User: The target is ribonuclease P protein component 2 from a Methanosarcinales archaeon, possibly just one domain, and the binder is a nanobody, numbered sequentially.

Target sequence: MVMRLLPSLRERRRYLAFEMLSENAITRRDFNRELERGALSLLGDSGASECRMSLLLFDGAQGKGRGWGIIRCVHTHTLETRAAIATICEVGGSRVAVRVIGTSGTVKGAKRFFD

Starting nanobody: QVKLEESGGGLVQAGGSLRLSCAASGSVDSIDVVGWFRQAPGKEREFVADILRSGRSTYYADSVKGRFTIYRDNYKNTVYLQMNSLKPEDTAVYYCNARDILRELRYWGQGTQVTVSS

In silico complex, binder last:
């Protein structure tokens, strides 16, 4: 039997908008791999799993330049998720700098940080 | 859905200035970022500068910092690249690029030639 939590007890989500400076083109797959590696390294298996991170949006650089994206996590683990993002300094052998530019409880709210 | 039209290119002597314009039309409300790339003959296309819709966040390639300024006119849906202290190595076709971050879409203009003579 699968126990279903009441809507008021469900984990709320947070959406972290980020900017990435990159020396080279960065793929979604390689970025997500580094995000997972950083989360595991910083938080361990259990801590990383509890964040429930998902890379919802990734508009990577086409070479040297800027990219943007949105990462979803549970609201109770936003600080841990930001910390995992902060560990990312290299993706696929290319130097990057990733900065969370804002957080929101909705995707629409997170999009506004790209204005 | 989005069309970009570059203008303002031409021939100029070293040390001179040009202002490039990128006028956007169509579904422009979805565009989050506008920027400039350039491609010299025999070289790969390289990033020059970009600007977010609000106009407050800009980023420049090291080679143009302090000489080029990107800015936008909110009423005209137009982004400008002011290019000062031009050098022969700035000679290239300059392309306007627009990005819809949420839909992961990118649009390119046809390019405008900039030639800087010695």
């Amino acid at each position: 039997m699968v126990m279903r939590l009441l809507p008021s007890l469900r984990e709320r989500r947070r959406y972290l908008a980020f900017e990435m400076l990159s020396e080279n083109a960065i793929t979604r797959r390689d970025f997500n791999r580094e995000l997972e590696r950083g989360a595991l390294s910083l938080l361990g298996d259990s801590g990383a799993s509890e964040c429930r991170m998902s890379l919802l949006l990734f508009d990577g650089a086409q070479g040297k330049g800027r990219g943007w994206g949105i990462i979803r996590c549970v609201h109770t683990h936003t600080l841990e998720t930001r910390a995992a993002i902060a560990t990312i300094c290299e993706v696929g052998g290319s130097r990057v700098a990733v900065r969370v530019i804002g957080t929101s409880g909705t995707v629409k709210g997170a999009k506004r940080f790209f204005d | 859905q989005v069309k970009l039209e570059e203008s303002g290119g031409g021939l100029v002597q070293a040390g001179g200035s040009l202002r490039l314009s990128c006028a956007a039309s169509g579904s422009v409300d979805s565009i989050d970022v506008v920027g400039w790339f350039r491609q010299a003959p025999g070289k790969e296309r390289e990033f020059v500068a970009d600007i977010l819709r609000s106009g407050r966040s800009t980023y420049y390639a090291d080679s143009v910092k302090g000489r080029f300024t990107i800015y936008r006119d909110n009423y005209k849906n137009t982004v400008y690249l002011q290019m000062n202290s031009l050098k022969p190595e700035d000679t290239a076709v300059y392309y306007c690029n627009a990005r819809d971050i949420l839909r992961e879409l990118r649009y390119w203009g046809q390019g405008t030639q900039v030639t800087v003579s010695s």

Where does it sit?

Model: On target strands carrying Leu57, Asp59, Arg66 and Trp68, with nearby loops and helices contributing Gln62, Arg28, Phe114 and Asp115. All structures and binding effects here are computed, and none is measured. Each variant modifies, and is compared with, the best design so far, the incumbent.

User: Binder Ser54 hydrogen-bonds to the target's Asp115 backbone, while binder Arg106 pairs with target Asp59, bonds to Gly60's backbone and touches Gln62. Characterise S54L with R106L.

Model: Impaired predicted binding. The leucines only rest against Asp115 and Gln62. Binder Asp32 gains a salt bridge to target Lys111, apparently too little to replace the lost polar bonds.

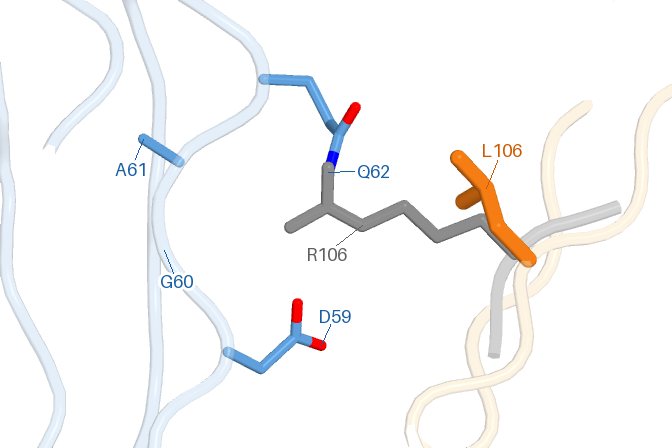
R106L near target Asp59 and Gln62, with the old side chain gray, the new one orange and target residues blue. The close-ups each come from a single predicted structure, whose polar contacts are dashed; the description keeps to bonds found in a majority of the models.

User: Binder Ser57 hydrogen-bonds to target Arg66, and binder Tyr59 lies against target Leu21 and Arg66. Is S57I with Y59W an upgrade or a downgrade?

Model: A large predicted downgrade, with no reliable placement. Losing the serine hydroxyl or adding bulk may disturb the fit around Arg66.

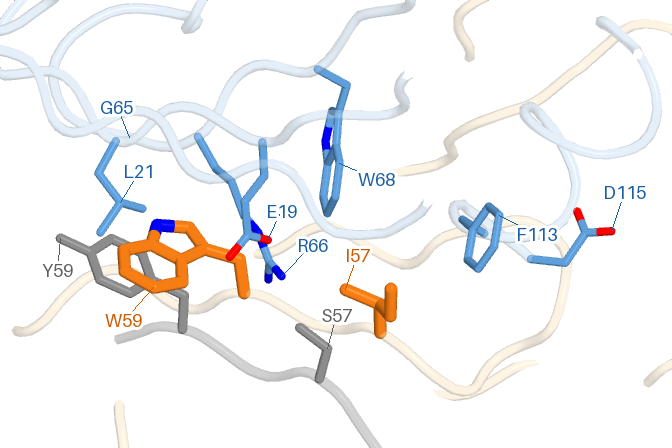
S57I and Y59W near target Leu21 and Arg66.

User: Binder Arg53 salt-bridges target Asp115, and binder Leu102 contacts target Leu57 and Lys111. What do R53Y and L102W do to affinity?

Model: They lower predicted affinity sharply, leaving the pose uncertain. Tyrosine gives up the charge pairing, and tryptophan may be too big.

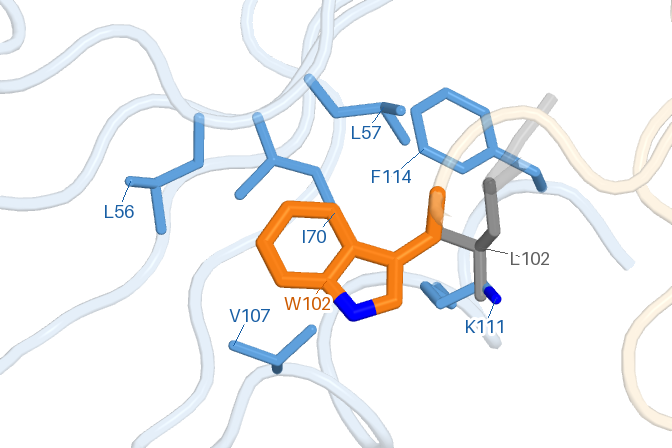
L102W near target Leu57, Lys111 and Phe114.

User: How do S57A and R106Y affect recognition, given those binder residues' bonds to target Arg66 and Asp59, respectively?

Model: Predicted recognition suffers badly, and no convincing complex emerges. Removing either the hydroxyl or the positive charge could be responsible.

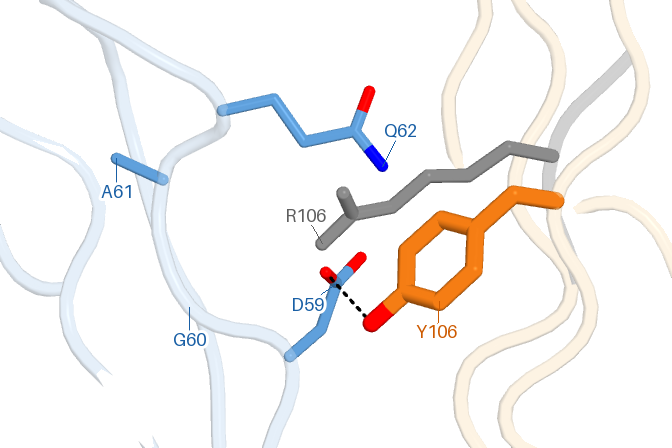
R106Y near target Asp59 and Gln62.

User: Binder Arg99 pairs with target Asp59, lies on Trp68 and bonds to the backbones of Asp59, Gly60 and Arg66. Characterise R99K with L102P, which replaces the leucine beside target Leu57 and Lys111.

Model: Severely impaired predicted binding. Lysine keeps only the Arg66 bond, proline touches only Lys111, and binder Glu104 loses target Phe58. Charge alone seemingly cannot replace arginine's branched hydrogen-bonding group, though proline may also distort the loop.

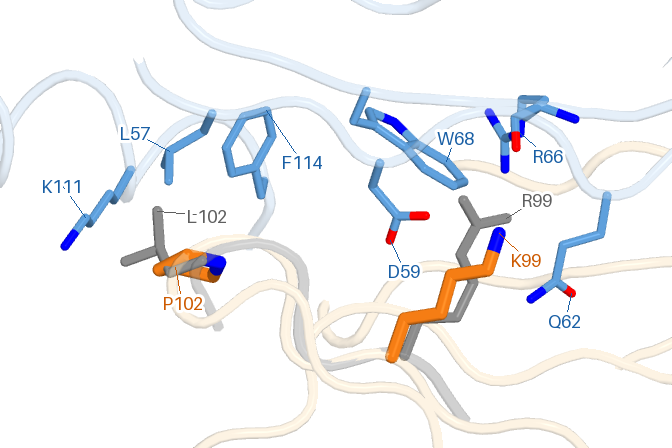
R99K and L102P near target Asp59, Arg66 and Lys111.

User: Binder Val33 and Ile101 both touch target Trp68, and Ile101 also reaches Phe114. Is V33Q with I101V an upgrade?

Model: A steep predicted downgrade, without a dependable pose. Added polarity and a shorter side chain may cover these aromatic rings poorly.

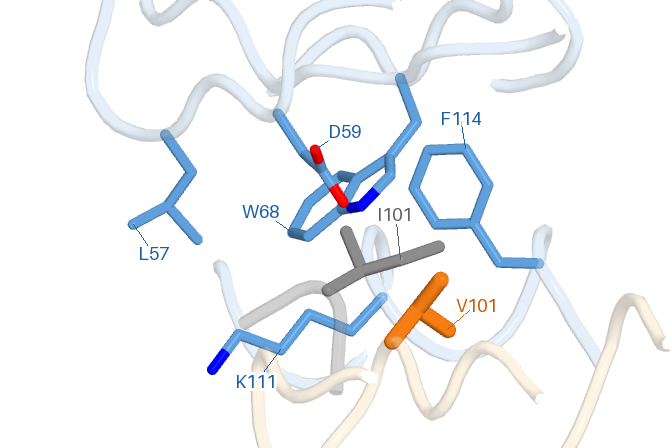
I101V near target Trp68 and Phe114.

User: Binder Asp50 salt-bridges target Arg66, which binder Ser57 also holds. Tell me what D50F with S57P does to affinity.

Model: Predicted affinity falls greatly, and the placement is unclear. Arg66 probably misses its partners: phenylalanine has no charge, and proline lacks both a hydroxyl and a backbone NH.

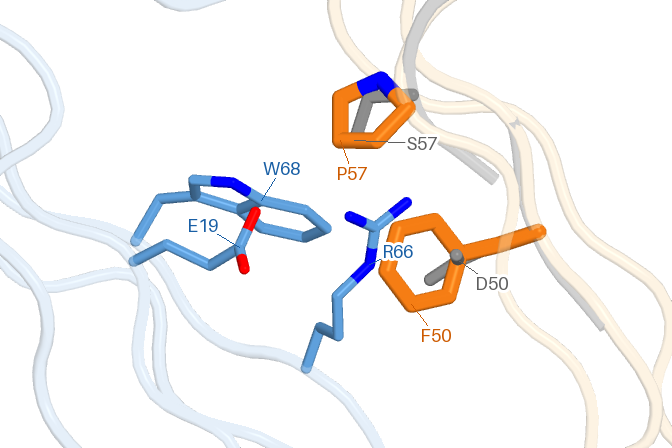
D50F and S57P near target Arg66, overlaid on the incumbent's pose.

User: What happens to recognition with V33M and I101L, at the binder positions covering target Trp68?

Model: It suffers greatly in the prediction. Both still touch Trp68, and Leu101 keeps Phe114 and adds target Leu57. Binder Asp32 gains target Lys111, but binder Arg99 loses its bond to target Gly60, and binder Glu104 its packing on target Phe58. Shape probably matters here as well as hydrophobicity.

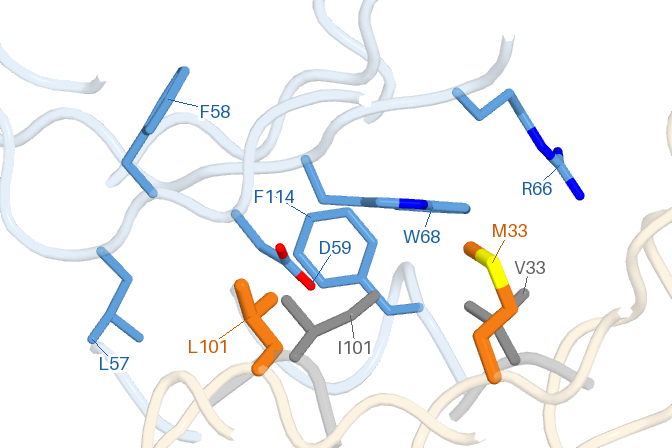
V33M and I101L near target Leu57, Trp68 and Phe114.

User: Characterise R99D with R106Y, replacing both binder arginines that pair with target Asp59.

Model: Heavily impaired predicted binding, with no trustworthy pose. Asp59 would lose both positive partners and face a likely repulsive carboxylate.

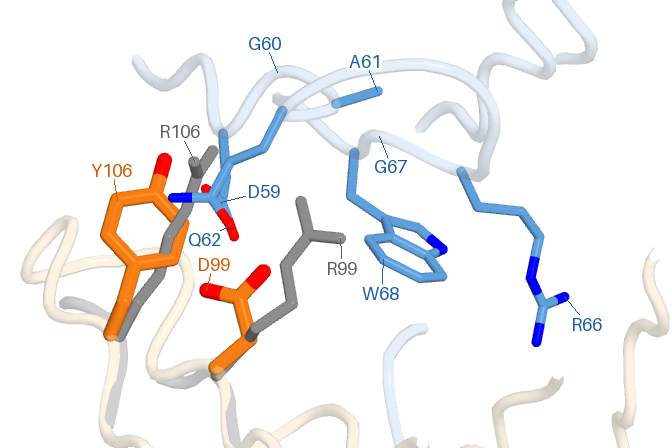
R99D and R106Y near target Asp59, overlaid on the incumbent's pose.

User: Binder Asp50 pairs with target Arg66, and binder Leu52 rests on target Trp68. Upgrade or downgrade for D50K with L52M?

Model: A major predicted downgrade, and no clear docking. Lysine plausibly repels Arg66, while methionine's part is unknown.

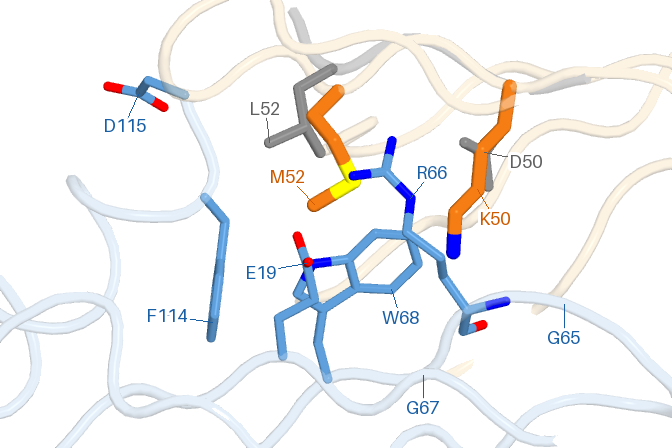
D50K and L52M near target Arg66 and Trp68, overlaid on the incumbent's pose.

User: Binder Leu52 touches target Trp68, and binder Arg106 engages target Asp59, Gly60 and Gln62. What do L52N and R106H do to affinity?

Model: They raise predicted affinity, so this variant becomes the incumbent. Asn52 touches target Asp115 and bonds to its backbone, while binder Ser54 loses that bond. His106 nestles against Asp59 and Gln62 and hydrogen-bonds to both. These polar contacts may outweigh the lost salt bridge, though neither substitution can be credited alone.

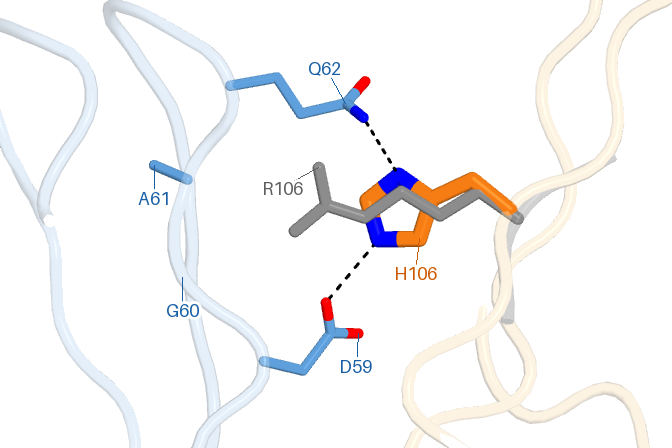
R106H near target Asp59 and Gln62.

User: Binder Glu104 pairs with target Arg28, touches Leu57 and Phe58, and bonds to Phe58's backbone. How does recognition fare with E104S plus D50L, at target Arg66's partner?

Model: Predicted recognition suffers severely, and the pose is unresolved. Two target arginines lose their acidic partners, a likely cause.

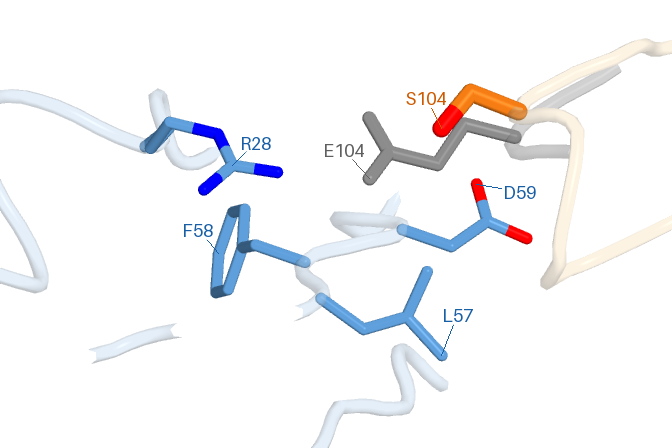
E104S near target Arg28 and Phe58, overlaid on the incumbent's pose.

User: Binder Asp32 now just grazes target Phe114, and binder Leu102 leans on target Lys111 and Phe114. Characterise D32N with L102G.

Model: Improved predicted binding, and both substitutions join the incumbent. Asn32 settles on Phe114 and hydrogen-bonds to target Asp115, whose backbone regains its bond with binder Ser54. Gly102 only brushes target Leu57 and Lys111. Removing a negative charge near Asp115 may help, as may freeing the loop.

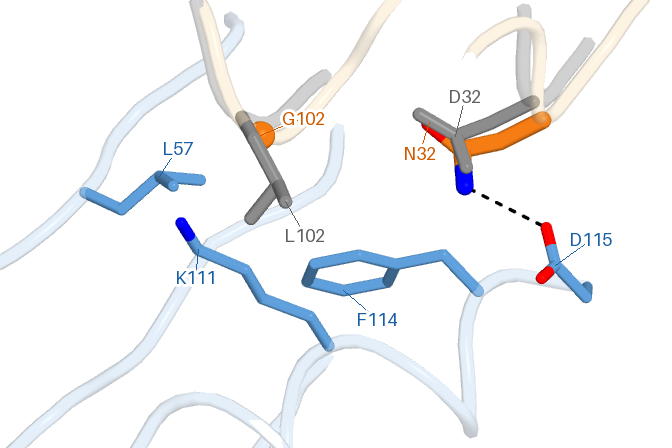
D32N and L102G near target Lys111, Phe114 and Asp115.

User: Binder Asn32 and Asn52 both bond to target Asp115, with Asn32 also on Phe114. Is N32S with N52Q an upgrade or a downgrade?

Model: A predicted downgrade. Ser32 keeps Phe114 but loses the bond, and Gln52, still touching Asp115, bonds to Phe114's backbone instead. Asparagine's reach may suit Asp115 better.

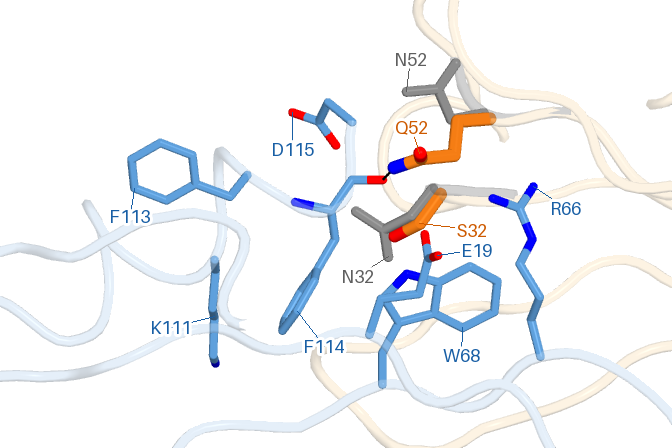
N32S and N52Q near target Phe114 and Asp115.

User: Binder Ser57 bonds to target Arg66, and binder Gly102 hardly meets target Leu57 and Lys111. Tell me what S57D with G102L does to affinity.

Model: It lowers predicted affinity. Binder Asp57 salt-bridges Arg66 but sits near target Glu19, a like charge. Leu102 contacts target Lys111 and Phe114, while binder Asn32 loses Phe114 and Asp115, and binder Asn52 stops packing on Asp115. Repulsion, crowding or both could explain it.

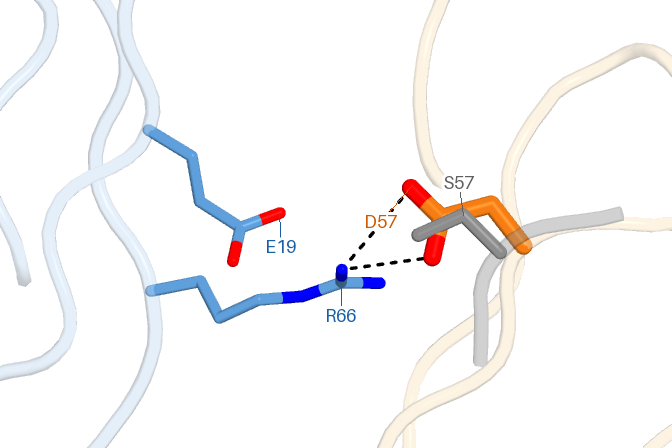
S57D near target Glu19 and Arg66.

User: Binder Arg99 and His106 share target Asp59, with Arg99 also holding nearby backbone and Trp68, and His106 holding Gln62. How do R99Y and H106M affect recognition?

Model: Modelled recognition deteriorates sharply, with no settled pose. Neither replacement seems able to rebuild the network around Asp59.

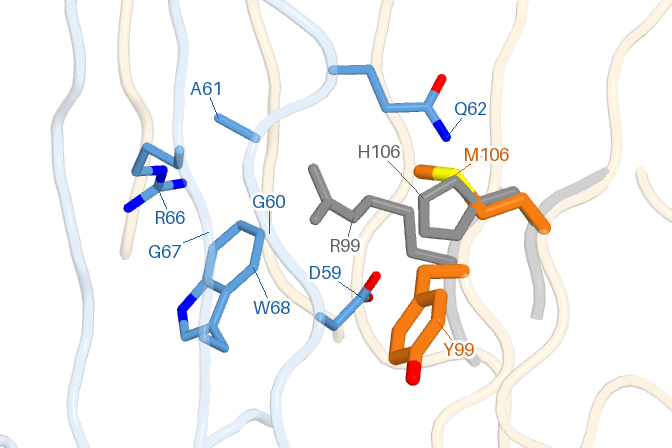
R99Y and H106M near target Asp59 and Gln62, overlaid on the incumbent's pose.

User: Binder Arg99 grips target Asp59 and Trp68, and binder Ile101 spans target Trp68 and Phe114. Characterise R99P with I101A.

Model: Greatly impaired predicted binding, and no credible placement. The shorter side chains probably abandon Asp59 and uncover the rings.

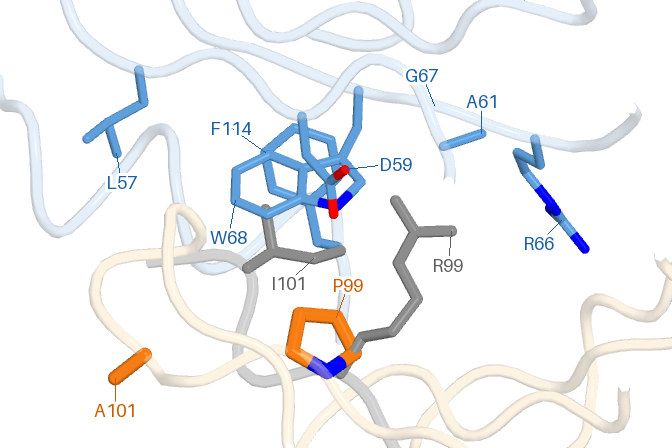
R99P and I101A near target Asp59, Trp68 and Phe114.

User: Binder Ile31 skims target Asp115, while binder Asn32 bonds to it and touches Phe114. Upgrade or downgrade for I31R with N32D?

Model: A large predicted downgrade. Arg31 finds no lasting contact, and Asp32 puts negative charge beside Asp115. Repulsion is plausible, though the contacts may not explain so large a drop.

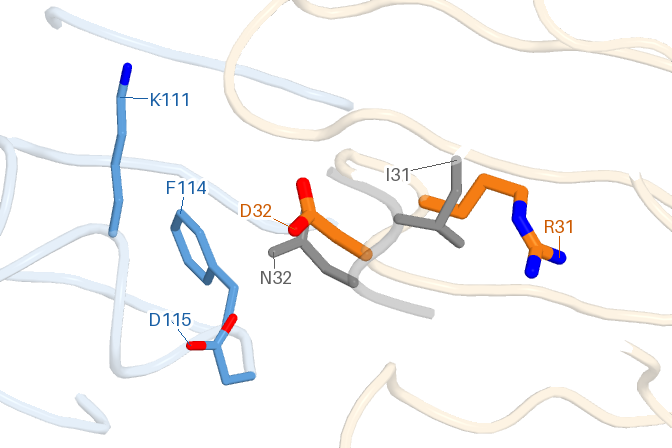
I31R and N32D near target Phe114 and Asp115.

User: Which design comes out best?

Model: The one carrying D32N, L52N, L102G and R106H. Its predicted binding is far better than the starting nanobody's, and its modelled interface is confident.

Final sequence: QVKLEESGGGLVQAGGSLRLSCAASGSVDSINVVGWFRQAPGKEREFVADINRSGRSTYYADSVKGRFTIYRDNYKNTVYLQMNSLKPEDTAVYYCNARDIGRELHYWGQGTQVTVSS

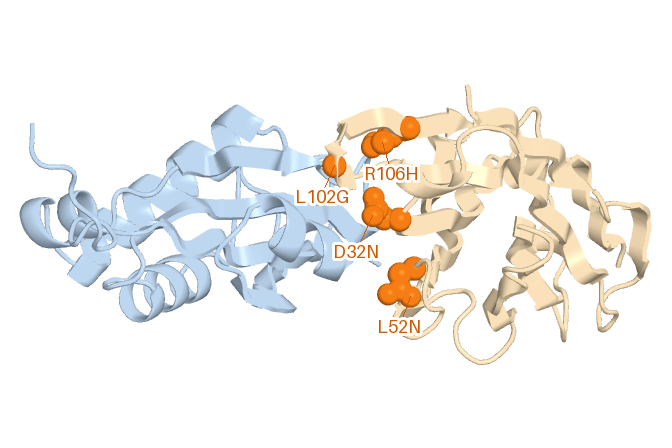
The final complex, with the target pale blue, the binder pale orange and side chains differing from the start as orange spheres.

User: What does this target want from a binder?

Model: The predictions favor polar partners around a closely fitted hydrophobic patch. Target Asp59 and its loop suit binder Arg99 and His106. Target Arg66 suits binder Asp50, Ser57 and Tyr59, while target Arg28 pairs with binder Glu104. Binder Val33 and Ile101 cover target Trp68, with Ile101 reaching Phe114. Target Asp115 takes hydrogen bonds from binder Asn32, Asn52 and Ser54 and a salt bridge from Arg53, and glycine suffices at binder position 102.

They disfavor replacing binder Arg99, Asp50 or Ser57, reshaping the hydrophobic pair, adding bulk at 102, and placing acids near target Asp115 or Glu19. Because substitutions come in pairs, each single-position preference remains an inference.